User: The target is a DUF302 domain-containing protein from Betaproteobacteria.

Target sequence: MRQRKESASFEALKAEAFIRGESTLSVVCDRPFDEVALQLEGSIVANDLGILQVHDFRRLLQAKGMSLEHNCRVYEVCNPRLTAQLIDIDPGLAHVLPCRISMHDQGGVTTVTTPMPSALMTEFSHAANVARLARTFEAGLQRVLRGLL

Starting binder: SVLEFLKEVRSDPEKAERFAELVKERFGPKSRLGKALYRAYEVARLRGASPEEAVKAAEEFYKQYQ

This is the structural model for those sequences.
């Protein structure tokens, strides 16, 4: 029998590099860290998200006299309109805002991961409008990650 | 053999956690095979697999593309 599920084995891993964890979305890129970082930054802007801060841990720790083997970077991103609406509903959501897109390299690949707002925010707020806004934000993050494929 | 390596790593939880290191040591930091094995491992880990299950995923990947 033709294994339709198995026909997607290697090529689907590359084409569907969009990996769902329990509360995260990830892509695993075969490209070098710096190339993926430029692509991620471009994808964030192209999908109408703002980058509020960038935490480059290797560079930060190197400046403090320490070394890391792997690149590790965190982008704090927001959709200003959605963020304003979420905070207006429940300012306690500041505990989990802004959303963080992380990336690191290991084993010759670069991994980019974001928490799912729908999983993260609804744990802290049960308001129906929060769930809807979280899903909208999540869809934007999905488009950002898809831009790395 | 590559399959014997993968079985050895899978059977030892500490080795399975160090898969990236062991692959680099076995195949070199620029090995296309090593990179593909680690990629299969990382994908499985991101989906919630234990280290041992993720090494098994790399093993299954290897068997498919021999």
């Amino acid at each position: 029998m033709r294994q339709r599920k198995e026909s997607a084995s290697f090529e689907a891993l590359k084409a569907e590099a969009f990996i769902r964890g329990e509360s995260t979305l990830s892509v695993v890129c075969d490209r070098p860290f710096d190339e993926v970082a430029l692509q991620l930054e471009g994808s964030i802007v192209a999908n109408d998200l703002g980058i509020l801060q960038v935490h480059d841990f290797r560079r930060l720790l190197q400046a403090k006299g320490m070394s890391l083997e792997h690149n590790c970077r965190v982008y704090e991103v927001c959709n200003p309109r959605l963020t304003a609406q979420l905070i207006d509903i429940d300012p306690g959501l500041a505990h989990v805002l802004p959303c963080r897109i992380s990336m690191h390299d290991q084993g010759g690949v670069t991994t980019v991961t974001t928490p799912m707002p729908s999983a993260l925010m609804t744990e802290f707020s049960h308001a129906a409008n929060v769930a809807r806004l979280a899903r909208t934000f999540e869809a934007g993050l999905q488009r950002v990650l898809r831009g790395l494929l | 053999s590559v399959l014997e390596f993968l079985k050895e790593v899978r059977s030892d939880p500490e080795k399975a956690e160090r898969f990236a290191e062991l692959v680099k040591e076995r195949f070199g930091p620029k090995s296309r095979l090593g990179k593909a094995l680690y990629r299969a491992y990382e994908v499985a880990r991101l989906r919630g697999a234990s280290p041992e299950e993720a090494v098994k995923a790399a093993e299954e990947f290897y068997k498919q593309y021999q």

All structures and binding changes here are computed predictions, unconfirmed by measurement.

In the first trial, do A20W and E42K weaken the binder's predicted interaction with the target?

Expert: Yes, they are predicted to weaken it. On binder helix 2, W20 keeps alanine's contact with target Q106 and adds G107. On helix 3, E42 hydrogen-bonds to target H104 and T111, whereas the oppositely charged K42 keeps the H104 bond but only touches T111. Binder K35 also loses hold of target D30 and V109. Either substitution could be responsible, and the starting binder remains the working design.

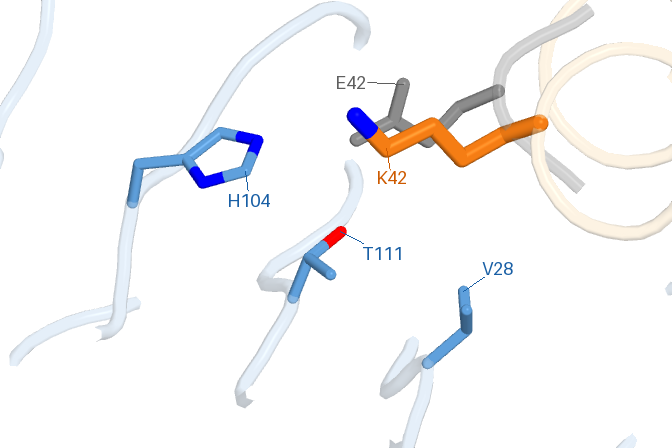
E42K near target V28, H104 and T111, with the old side chain gray, the new one orange and target residues blue. These views use one predicted model apiece and draw its polar contacts as dashes; the discussion ignores those that don't recur across predictions.

User: Do L46S and Y65F leave predicted binding unchanged?

Expert: No, it drops sharply, and the complex cannot be modelled reliably. L46, on helix 3, rests against target I19, S26 and T111, while Y65, on helix 4, touches target F10. Serine gives up most of leucine's nonpolar surface and phenylalanine lacks tyrosine's hydroxyl, but their effects cannot be separated.

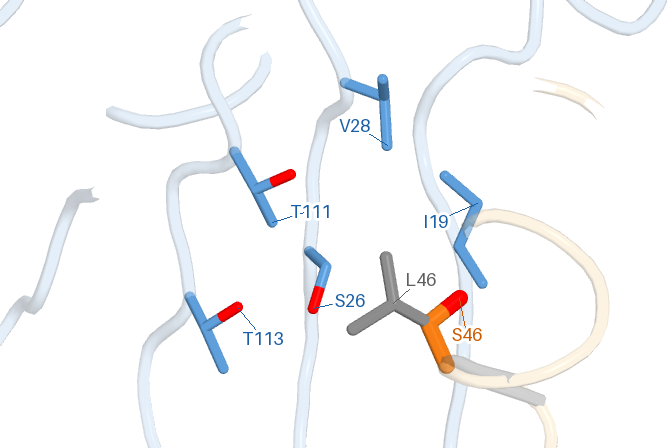
L46S, overlaid on the working design's pose, near target I19, S26 and T111.

User: Is the L46K and Q64V variant a stronger binder?

Expert: No, it is predicted to be much weaker, with no dependable placement. Lysine brings a charge to leucine's spot beside target I19, which may be costly. Q64, on helix 4, only grazes target S9, though valine's share of the loss is unknown.

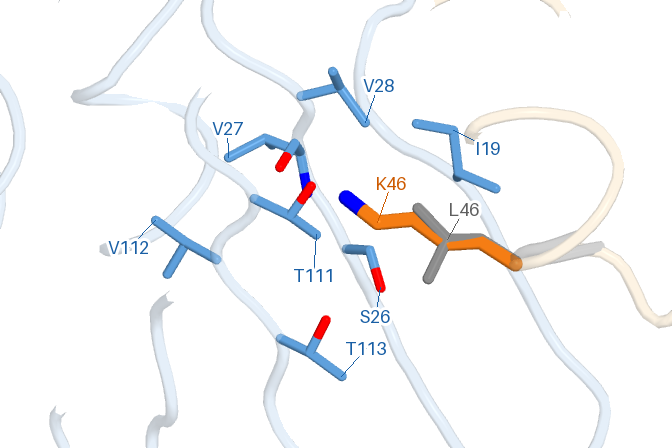
L46K, overlaid on the working design's pose, near target I19, S26 and T111.

User: Does R39S weaken the interaction?

Expert: Yes, severely in the prediction, leaving the binder's position uncertain. R39, on helix 3, lies against target K14, V28 and V109, hydrogen-bonds to the V28 backbone and forms a salt bridge with D30. Serine is probably too small to fill that space.

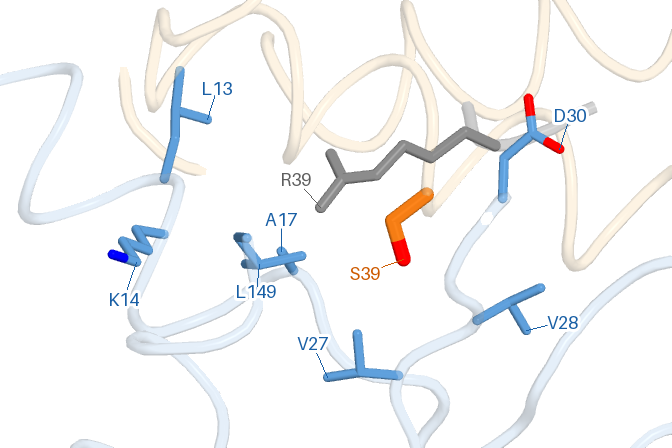
R39S near target K14, V28 and D30.

User: Do A20E and L46H leave binding unchanged?

Expert: No, computed binding falls steeply, and no trustworthy arrangement emerges. Glutamate adds a charge where alanine meets target Q106, and histidine puts a polar ring where leucine meets target I19. Either could be the problem.

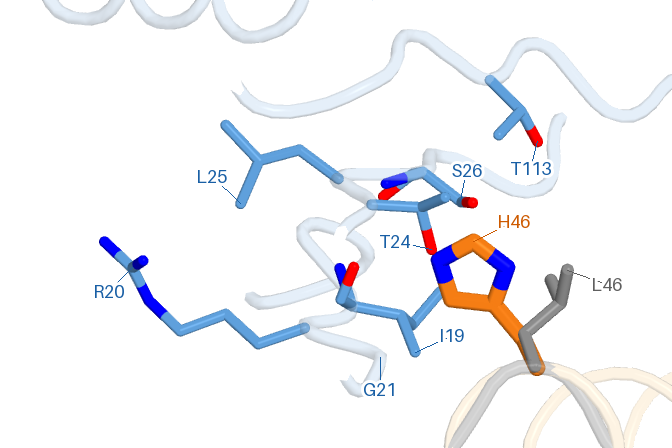
L46H, overlaid on the working design's pose, near target I19, T24 and S26.

User: Is the K35Q and Y65F variant a stronger binder?

Expert: No, it is expected to be far weaker, and its docking is unresolved. K35, on helix 3, hydrogen-bonds to the backbone of target D30 and touches D30, G108 and V109. Glutamine is shorter and has no positive charge to offer that acidic neighbor. However, Y65 also loses its hydroxyl near target F10, so the cause is ambiguous.

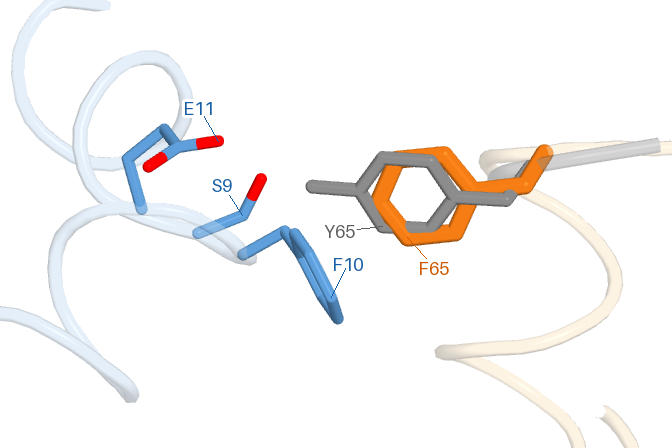
Y65F, overlaid on the working design's pose, near target S9, F10 and E11.

User: Do Y38A and R39H weaken the interaction?

Expert: Yes, the predicted loss is large, and the model finds no convincing fit. Y38, on helix 3, hydrogen-bonds to target Q106 and covers G107 and V109, which alanine is too short to do. Histidine is shorter than R39 and usually uncharged, so contacts around target V28 and D30 may suffer too.

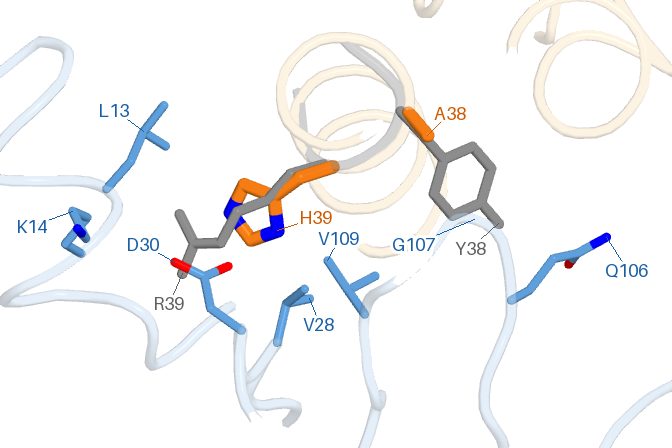
Y38A and R39H, overlaid on the working design's pose, near target V28, D30, Q106 and V109.

User: Does E42D leave binding unchanged?

Expert: No, predicted binding goes down sharply, with no reliable structure for the complex. Aspartate keeps the charge but is one carbon shorter. That suggests reach matters for hydrogen bonding to the target strands carrying H104 and T111.

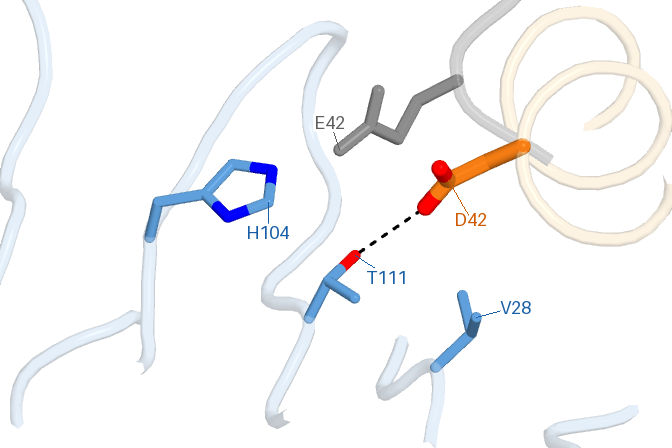
E42D near target V28, H104 and T111.

User: Is L46K alone a stronger binder?

Expert: No, it is predicted to be much weaker and cannot be placed with confidence. Lysine is therefore damaging even without Q64V. The patch formed by target I19, S26 and T111 probably favors a nonpolar side chain over a partly buried charge.

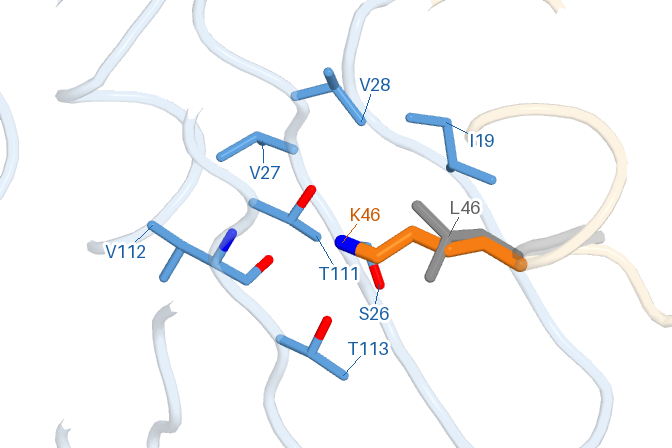
L46K alone, overlaid on the working design's pose, near target I19, S26 and T111.

User: Do E42Y and R47M weaken the interaction?

Expert: Yes, greatly in the model, which leaves the binding geometry in doubt. Tyrosine puts a bulky ring where glutamate bonds to target H104 and T111. Methionine removes the charge of R47, a helix 3 residue leaning on target I19. Given E42D, position 42 is a plausible culprit, though not an isolated one.

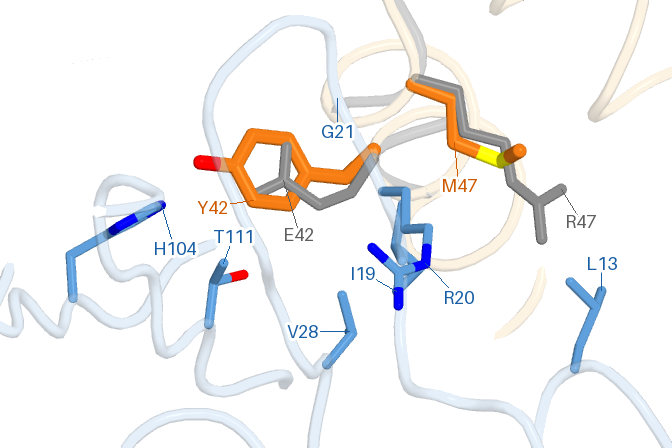
E42Y and R47M, overlaid on the working design's pose, near target I19, H104 and T111.

User: Do A20Q and F61M leave binding unchanged?

Expert: No, predicted binding goes down. Q20 touches target G107 as well as Q106, and M61, on helix 4, adds target L13 to phenylalanine's contact with F10. Binder K35 gains a salt bridge with target D30, and binder Y65 reaches target S9. Yet hydrogen bonds vanish from binder K35 and R39 to the target backbone, and from binder E42 to target H104. Those losses may outweigh the gains.

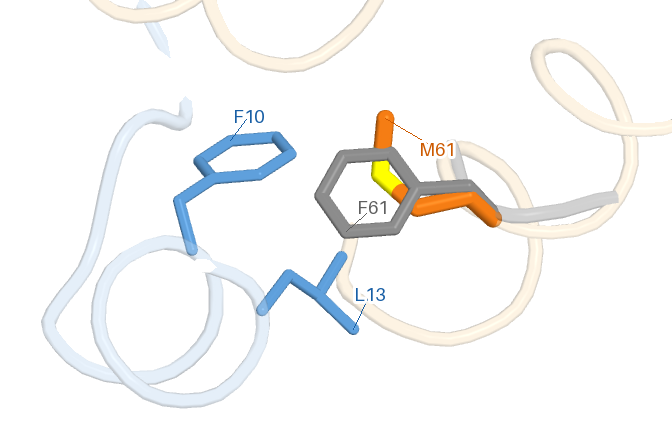
F61M near target F10 and L13, with the old binder overlaid on the new pose.

User: Is the L46Q and R47N variant a stronger binder?

Expert: No, it is computed to be far weaker, without a credible bound position. Both original side chains touch target I19, and polar amides probably cover that hydrocarbon surface poorly. The starting binder is still the working design.

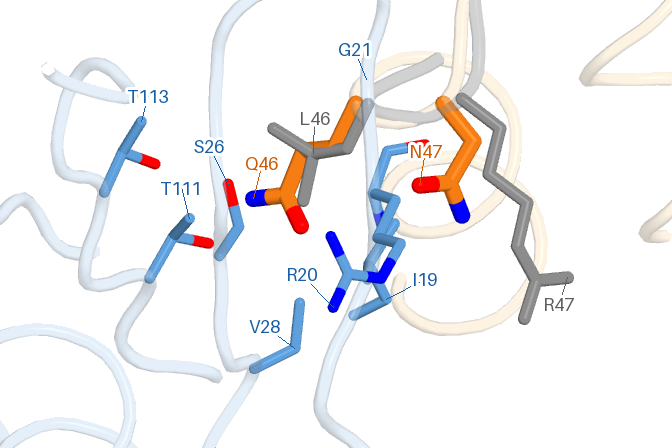
L46Q and R47N, overlaid on the working design's pose, near target I19, S26 and T111.

User: Does R39F weaken the interaction?

Expert: No, the predicted interaction tightens. Phenylalanine gives up arginine's salt bridge and backbone hydrogen bond, but keeps contact with target K14, V28 and V109 and also touches F10, L13, A17, C29 and D30. Binder E42 and V43 now meet target V28, and binder R47 bonds to the target's E16 backbone, although a few contacts go, including binder E42's bond to target H104. Taken with R39S, this suggests the site values nonpolar bulk more than charge. R39F joins the working design.

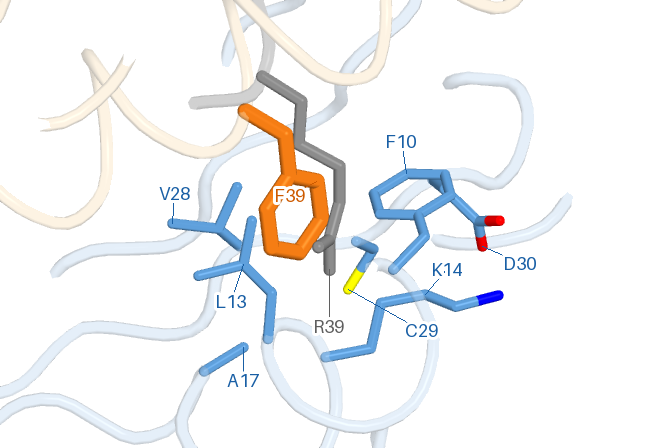
R39F near target F10, L13, K14, A17, V28 and D30.

User: Do A36S and F61L, added to that, leave binding unchanged?

Expert: No, predicted binding goes up. On helix 3, S36 keeps alanine's contact with target F10 and adds a hydrogen bond to its backbone. L61 stays against target F10 and L13 but leaves S9. The binder shifts, so that its R32 meets target E11 and its L33 meets F10 and E11, while its F39 leaves F10, L13 and K14. A better grip on this target loop may explain the gain, but neither substitution can claim it alone. Both enter the working design.

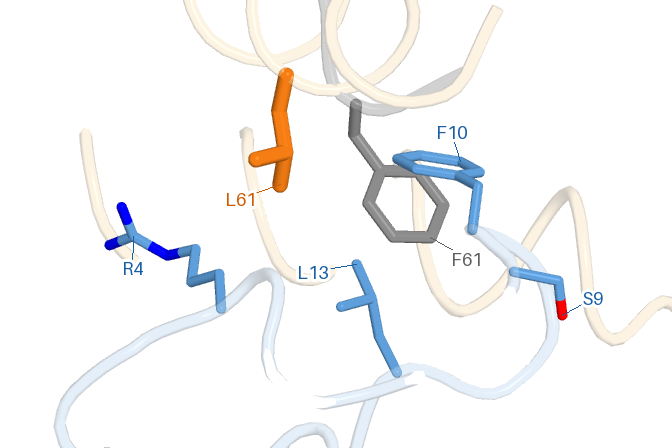
F61L near target R4, S9, F10 and L13.

User: Is the variant adding K24L and R32V a stronger binder?

Expert: No, it is predicted to be much weaker, and its placement is unreliable. K24, on helix 2, forms a salt bridge with target E69, and R32, on helix 3, touches target E11 and bonds to its backbone. Neither nonpolar side chain can make such bonds, and either loss could matter.

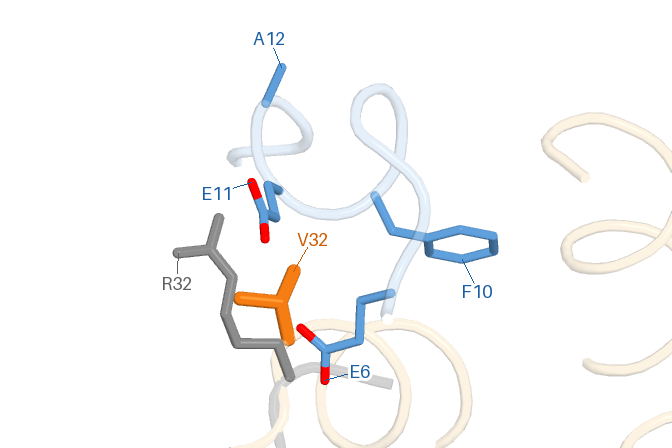
R32V near target E6, F10, E11 and A12.

User: Does A20H weaken the interaction?

Expert: Yes, markedly in the prediction. Histidine keeps alanine's contact with target Q106 and even adds a hydrogen bond to it. Elsewhere, binder F39 and E42 gain contact with target V109 and V28 respectively, while binder K35 loses V109 and binder L46 loses T111. These modest changes do not explain so large a drop.

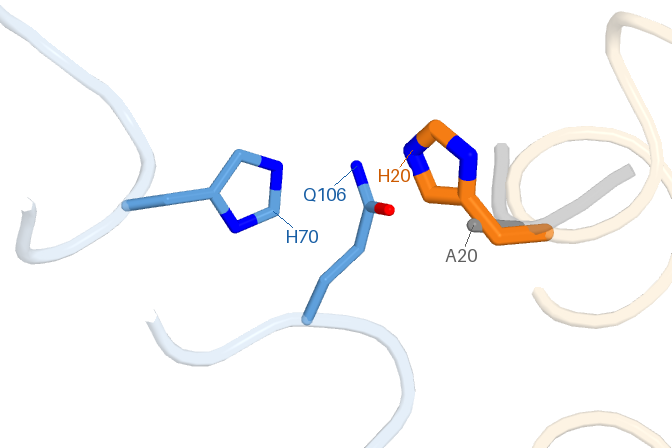
A20H near target H70 and Q106.

User: Which design is best overall, and what does this target want?

Expert: The best carries A36S, R39F and F61L, and is predicted to bind far better than the start, with a confidently modelled interface.

Final binder: SVLEFLKEVRSDPEKAERFAELVKERFGPKSRLGKSLYFAYEVARLRGASPEEAVKAAEELYKQYQ

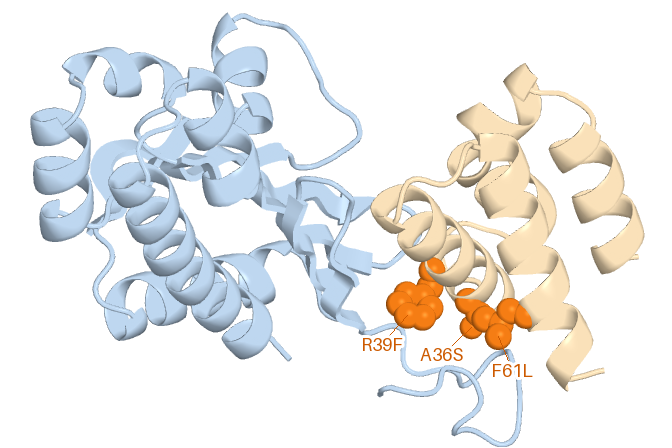
The final complex, target pale blue and binder pale orange, with side chains that differ from the start as orange spheres.

The predictions favor an interface centered on binder helix 3. Position 39 suits a large nonpolar ring, which ends up against target A15, E16, A17 and V28. Position 46 suits leucine, covering target I19 alongside binder V43 and R47. Position 42 suits glutamate, long enough to hydrogen-bond to target T111.

The favored design also surrounds target F10 with binder L33, S36, L37, L61, Y62 and Y65, with the serine bonding to the loop's backbone. Binder Y38 bonds to target Q106, and binder K24, R32 and K35 meet target E69, E11 and D30. These positions were changed only in pairs or not at all, so their individual needs are less certain.

The predictions argue against serine at 39, aspartate at 42, histidine at 20, and lysine or probably other polar residues at 46. No variant replacing alanine at 20 improves, even when the larger side chain adds contacts.